# Fitting a minibinder to restriction endonuclease subunit S

The surface this binder covers is mostly helical, with leucines, isoleucines and tyrosines lying among histidines and charged side chains. It belongs to the target, restriction endonuclease subunit S from Prevotellaceae, shown here as what may be a single domain.

Target sequence: MIKYKLEDISLVVGGGTPPTTNERNYDGDIVWITPKDLSDQNEKFIERGQRSITLEGFNACSAQMIPPYNILMSSRAPIGLLAINRYECCTNQGFKSLILNKDICDVDYVYYYLKHHIREIESLGSGTTFKEVSKKALQSFEFFLPELEVQLKISKLLSDIDAKITLNRSINHNLPPLDRSLKEEEGNRVA

The binder has 64 residues and lays two helices along this surface.

Starting sequence: NFEEEIEEELEEIEELFDDLLEEERESGGGSDEEFDKEFKRLAKEALDMLFDKLDELSEEEERR

In silico complex, binder last:
Amino acid sequence: MIKYKLEDISLVVGGGTPPTTNERNYDGDIVWITPKDLSDQNEKFIERGQRSITLEGFNACSAQMIPPYNILMSSRAPIGLLAINRYECCTNQGFKSLILNKDICDVDYVYYYLKHHIREIESLGSGTTFKEVSKKALQSFEFFLPELEVQLKISKLLSDIDAKITLNRSINHNLPPLDRSLKEEEGNRVA
Amino acid sequence: NFEEEIEEELEEIEELFDDLLEEERESGGGSDEEFDKEFKRLAKEALDMLFDKLDELSEEEERR
């Protein structure tokens, strides 16, 4: 295993909030995520937020675009909400998100690593009234990372466990599983 | 070695989930909500087992 800082394997990015007094900044095509969006769903993946922003809105604040399949992490109110973005997105200022170097680390592995170590991330927070994890504190956070092959073995098992919860609910509402094999249904949600 | 210890931990976790799934079959499909709750609880324990093991192994490696 090799010891890394988060900054060695990722770009840590913050977010922004377009001025709310200008309605031209909202209801656009850019996915914009807030900590409430993560807490309301409490799931590994997030596709969109309750609100969206326009290109004008994006350019009117400090929002930074995050490519698909990276780590969103809240840095305040509360610290440590986690999700993987399915689509390109940005966030409000309550985030310090990770654009990962996928040559070194597996996104699902890092997601589960952070989920387990979230108390250590919370302990980086400073302030008395509004605890927040700074970008610099995150960038300097140290951890051990096994070889990518080992990461993939771990993340595959954990991801299969999470997927089994979702699949069992879909099967129970739609069709019983086959005796000899389960045919994986395409990801339709039963709401 | 490191990789062998991780493989053993993965196998132990798979056995825990196999046992849970077998219990659900033997009970004849009990409450879906209770099974989901137990499955999620075990998922959290599996996460902790793996990363606690990784942390132990990394500390040993750092100390030599």
């Amino acid at each position: 295993m090799i010891k890394y800082k988060l900054e060695d394997i990722s770009l840590v990015v913050g977010g922004g909030t377009p001025p709310t007094t200008n309605e031209r900044n909202y209801d656009g095509d850019i996915v914009w995520i807030t900590p409430k969006d993560l807490s309301d769903q409490n799931e590994k993946f997030i596709e969109r937020g309750q609100r969206s922003i326009t290109l004008e809105g994006f350019n009117a604040c400090s929002a930074q675009m995050i490519p698909p399949y990276n780590i969103l992490m809240s840095s305040r109110a509360p610290i440590g909400l986690l999700a993987i973005n399915r689509y390109e997105c940005c966030t409000n200022q309550g985030f310090k998100s990770l654009i990962l170097n996928k040559d070194i680390c597996d996104v699902d592995y890092v997601y589960y690593y952070l989920k387990h170590h979230i108390r250590e991330i919370e302990s980086l927070g400073s302030g008395t009234t509004f605890k927040e994890v700074s970008k610099k504190a995150l960038q300097s956070f140290e951890f051990f990372l096994p070889e990518l092959e080992v990461q993939l073995k771990i993340s595959k098992l954990l991801s299969d466990i999470d997927a089994k919860i979702t699949l069992n609910r879909s099967i129970n509402h739609n069709l019983p599983p086959l005796d000899r094999s389960l045919k994986e249904e395409e990801g339709n949600r039963v709401a | 070695n490191f990789e062998e210890e991780i493989e053993e931990e993965l196998e132990e976790i798979e056995e825990l989930f196999d046992d849970l799934l077998e219990e659900e079959r033997e009970s004849g499909g009990g409450s879906d909500e209770e099974f989901d709750k137990e499955f999620k609880r075990l998922a959290k324990e599996a996460l902790d087992m793996l990363f606690d093991k990784l942390d132990e192994l990394s500390e040993e490696e750092e100390r030599r």

Every structure here is predicted, and every binding outcome is inferred from those structures rather than measured. Each round mutates the parent sequence, meaning the best design so far.

## Glu3 to Phe, Phe39 to Asp, Leu54 to Phe

What happens when the binder changes Glu3 to Phe, Phe39 to Asp and Leu54 to Phe? Computed binding goes down sharply, and the mutations are dropped. In the parent sequence, Glu3 only grazes the target, Phe39 rests on the target's Ile161, Lys164 and Ile165, and Leu54 on its Tyr109 and Ile154. The variant cannot be placed reliably. A charge among isoleucines or crowding at position 54 could be responsible.

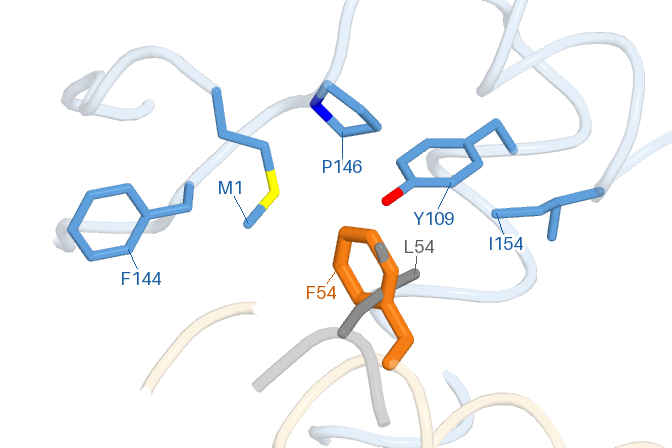
Leu54 to Phe, laid onto the parent's pose, with the old side chain gray, the new one orange, and target residues including Tyr109 and Ile154 blue. These views use one predicted model apiece and draw its polar contacts as dashes; some don't hold up in repeat predictions, and the text doesn't count them.

## Leu54 to Gln

How does Leu54 to Gln fare alone? It sends computed binding far down, so leucine stays. The glutamine, in the binder's second helix, hydrogen-bonds to target Tyr109 and touches Met1 and Pro146, but leaves Ile154. A polar bond apparently cannot replace that hydrophobic packing.

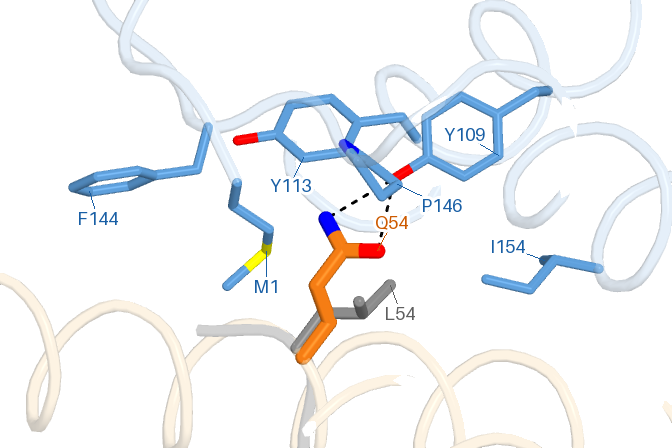
Leu54 to Gln, with target residues including Met1, Tyr109, Pro146 and Ile154.

## Phe51 to Leu

What follows from changing Phe51 to Leu? Computed binding goes down steeply, and the parent sequence stands. The ring had nestled among the target's Tyr109, Tyr112, Tyr113 and His116. No trustworthy pose emerges with leucine, which may be too short to fill this aromatic pocket.

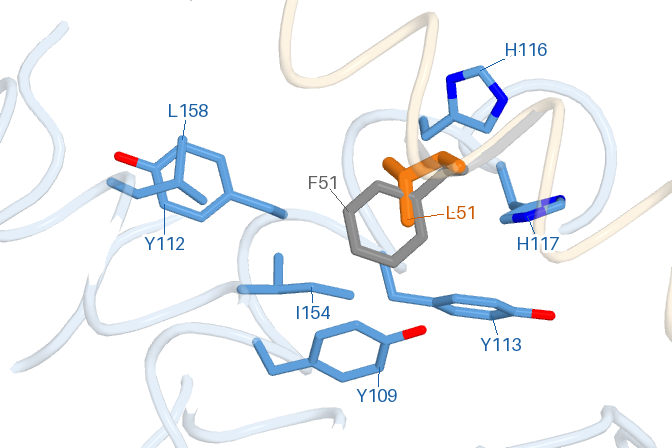
Phe51 to Leu, with target residues including Tyr109, Tyr112, Tyr113 and His116.

## Ser58 to Ala

Does Ser58 to Ala make a difference? Computed binding holds about level, and serine is retained. Both side chains lie against target Phe144, and alanine also meets Met1. The hydroxyl seems to contribute little.

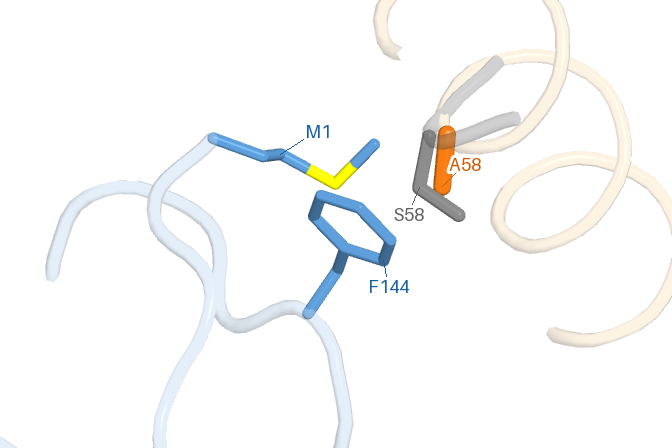
Ser58 to Ala, beside target Met1 and Phe144.

## Leu47 to Ile, Leu57 to Phe, Glu61 to Tyr

What do Leu47 to Ile, Leu57 to Phe and Glu61 to Tyr do together? They take computed binding down a long way, and none is kept. Ile47 holds target Tyr112 and adds Leu158, but loses Lys115 and His116. Phe57 finds no lasting partner, while Tyr61 trades a hydrogen bond to the target's Met1 backbone for contact with Phe144. Either loss might matter, but the effects cannot be separated.

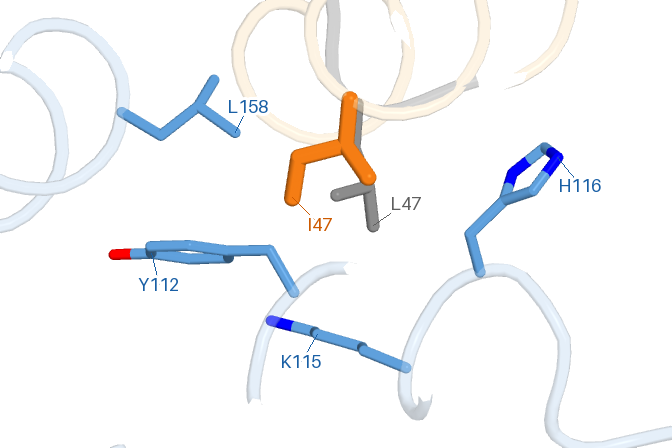
Leu47 to Ile, with target Tyr112, Lys115, His116 and Leu158.

## Phe51 to Tyr

What about Phe51 to Tyr, which adds a hydroxyl? Computed binding goes down heavily, so the mutation is discarded. The variant has no dependable pose to inspect. Plausibly, the pocket formed by the target's tyrosines and His116 lacks room or a partner for the polar tip.

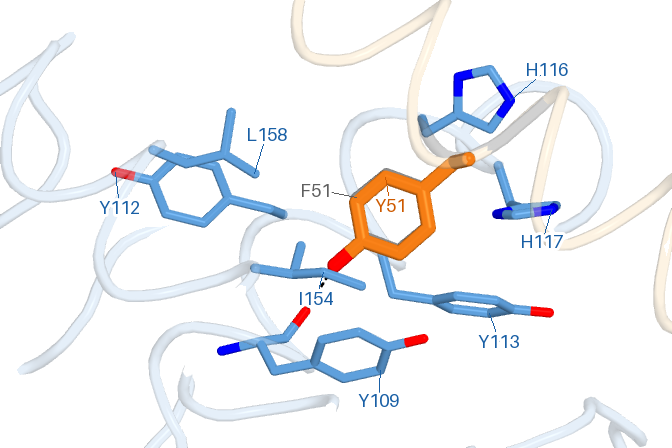
Phe51 to Tyr, with target residues including Tyr109, Tyr112, Tyr113 and His116.

## Glu14 to Gly, Ala43 to Arg, Phe51 to Met

Where do Glu14 to Gly, Ala43 to Arg and Phe51 to Met lead? Computed binding goes up, and all three enter the parent sequence. Ala43 scarcely reached target Ile161, whereas arginine lies along Ile161 and Ile165 and forms a salt bridge with Asp162. Met51 keeps the ring's partners, perhaps because it reaches farther than leucine without tyrosine's hydroxyl. Gly14, in the first helix, largely lets go of target Leu157, while binder Phe17 and Leu21 gain contact with target Lys164. Arginine offers a tempting explanation, but no variant tests it alone.

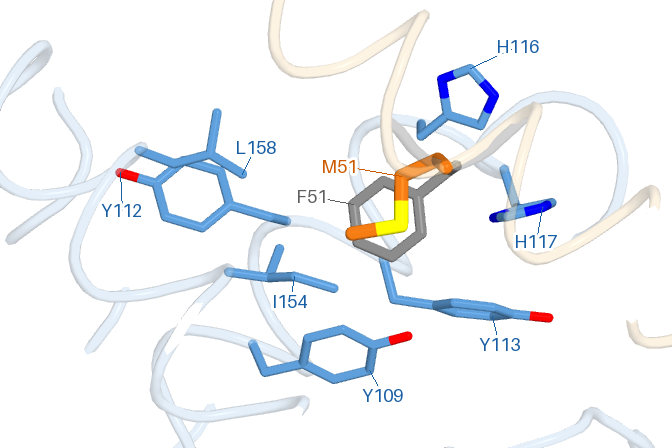
Phe51 to Met, with target residues including Tyr109, Tyr112, Tyr113 and His116.

## Ala46 to Pro

How does the design respond to Ala46 to Pro? Computed binding goes far down, and alanine remains. Alanine brushed target Leu158 and Ile161; proline presses on Ile161, and contacts rearrange elsewhere, with binder Leu21 leaving target Lys164. Proline lacks a backbone hydrogen-bond donor and probably distorts the second helix.

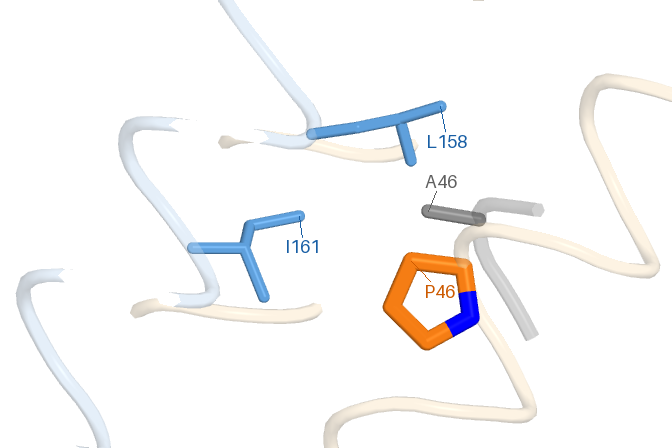
Ala46 to Pro, beside target Leu158 and Ile161.

## Glu7 to Asp, Phe17 to Ile, Met51 to Phe

What comes of Glu7 to Asp, Phe17 to Ile and Met51 to Phe? Computed binding is essentially unchanged, so the parent sequence carries on. Asp7 preserves the salt bridge to target Lys153. Ile17 keeps target Ile161 but exchanges Asp160 and Lys164 for Leu157, and Phe51 adds target His117 and Ile154. Gains and losses may cancel, or each may be small.

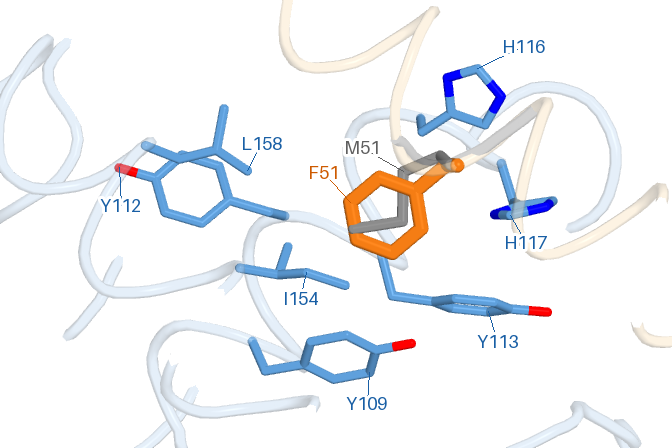
Met51 to Phe, with target residues including Tyr112, His116, His117 and Ile154.

## Glu62 to Gln

What is the effect of Glu62 to Gln, near the binder's C-terminus? Computed binding goes down by a wide margin, and glutamate stays. It formed a salt bridge with target Lys3 and leaned on Phe144, while glutamine holds no stable contact. Since their shapes are similar, the charge probably anchors this end.

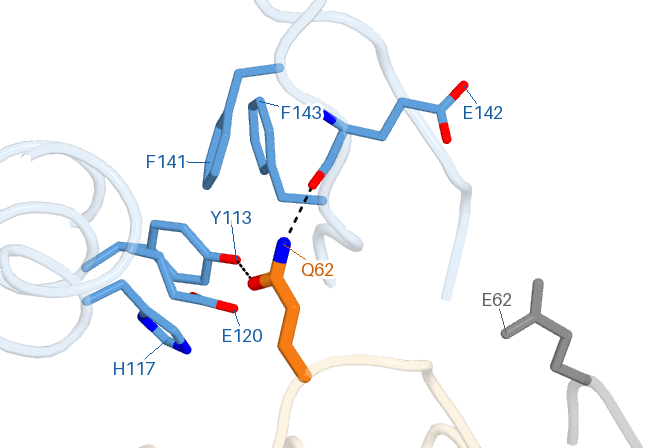
Glu62 to Gln, with the old binder laid onto the new pose and target residues including Tyr113, His117, Glu120 and Phe143.

## Glu61 to Lys

And what of reversing the neighboring charge, with Glu61 to Lys? This brings computed binding down sharply and is set aside. The hydrogen bond to the target's Met1 backbone disappears, leaving only a glancing touch. Lysine's side chain cannot accept a hydrogen bond, which may be what this spot requires.

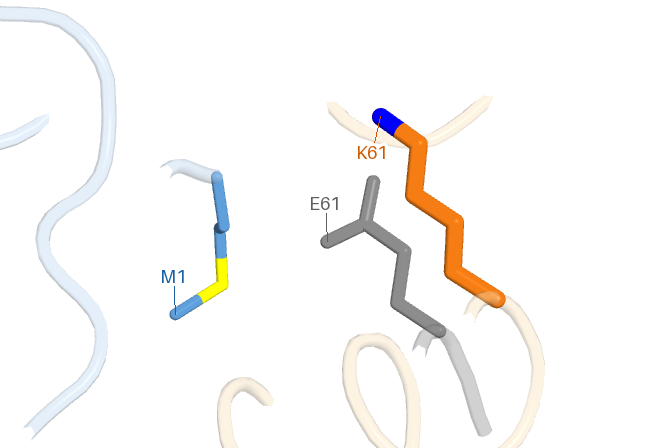
Glu61 to Lys, beside target Met1.

## Leu42 to Gln

How does Leu42 to Gln play out? Computed binding goes down greatly, so leucine is kept. It sits against target Ile161 in the parent sequence, and the variant yields no convincing placement. A polar amide is likely a poor cover for that hydrophobic side chain.

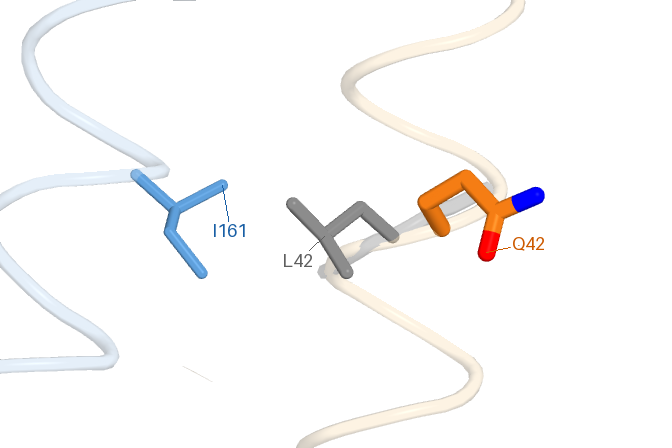
Leu42 to Gln, laid onto the parent's pose beside target Ile161.

## Phe39 to Leu, Leu47 to Ala, Leu54 to Gly

What results from Phe39 to Leu, Leu47 to Ala and Leu54 to Gly? Computed binding goes down steeply, and all are rejected. The original side chains covered target Lys164 and Ile165, the patch around Tyr112, and Tyr109 and Ile154, respectively. Shrinking them presumably strips packing along the second helix, though the pose is uncertain and no single mutation can be blamed.

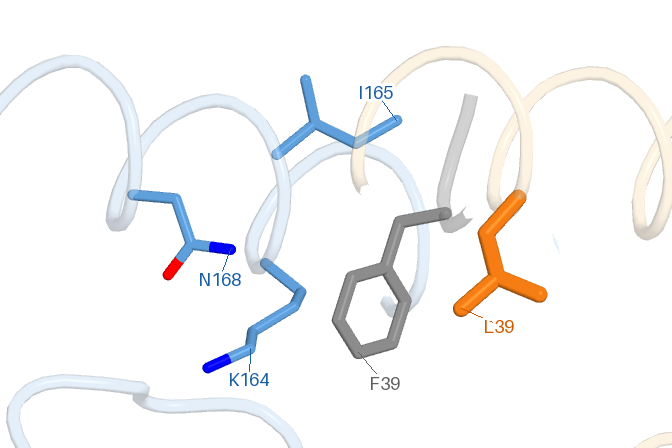
Phe39 to Leu, laid onto the parent's pose with target Lys164, Ile165 and Asn168.

## Glu24 to Trp

What does Glu24 to Trp do in the first helix? It drives computed binding far down, leaving the parent sequence in place. Glutamate paired with target Lys164, but tryptophan finds no consistent partner. The binder shifts, and its Phe39 and Leu42 lose target Lys164 and Ile161, respectively. The salt bridge may help keep the helices aligned on the target.

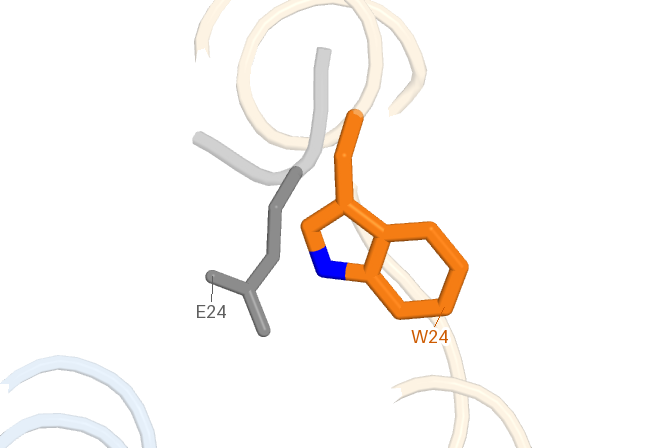
Glu24 to Trp, with the old binder laid onto the new pose and no target residue near enough to draw.

## Glu61 to Gln

How does Glu61 to Gln compare with the parent sequence? Computed binding goes up, and the mutation is adopted. Glutamine keeps the hydrogen bond to the target's Met1 backbone that lysine and tyrosine lost. Glutamate made it too, so the contacts do not explain the gain.

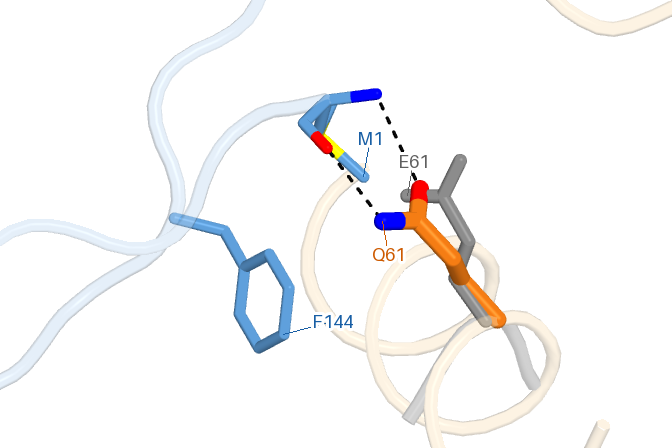
Glu61 to Gln, beside target Met1 and Phe144.

## What this target wants

The best design carries Glu14 to Gly, Ala43 to Arg, Phe51 to Met and Glu61 to Gln. Its computed binding is far above the start's, and its interface is confidently predicted.

Final sequence: NFEEEIEEELEEIGELFDDLLEEERESGGGSDEEFDKEFKRLRKEALDMLMDKLDELSEEQERR

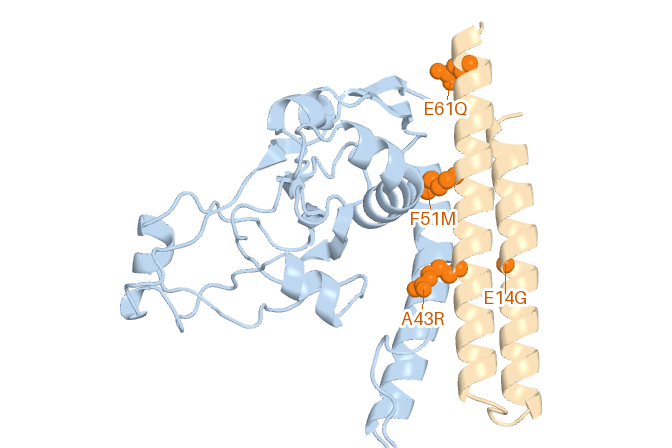
The final complex, with the target pale blue, the binder pale orange, and side chains that differ from the start as orange spheres.

The predictions favor a hydrophobic face on the binder's second helix: Phe39 and Leu42 over the target's isoleucines, Leu47 by its Tyr112, and Leu54 against its Tyr109 and Ile154. Position 51 suits methionine or phenylalanine, while position 58 accepts serine or alanine.

Around that face, they favor complementary charges, with binder Glu7, Glu24, Arg43 and Glu62 meeting target Lys153, Lys164, Asp162 and Lys3, respectively, and a hydrogen-bonding glutamine at 61. They argue against glutamine at 42 or 54, leucine or tyrosine at 51, proline at 46, lysine at 61, shrinking several hydrophobic anchors together, and giving up the salt bridges at 24 and 62.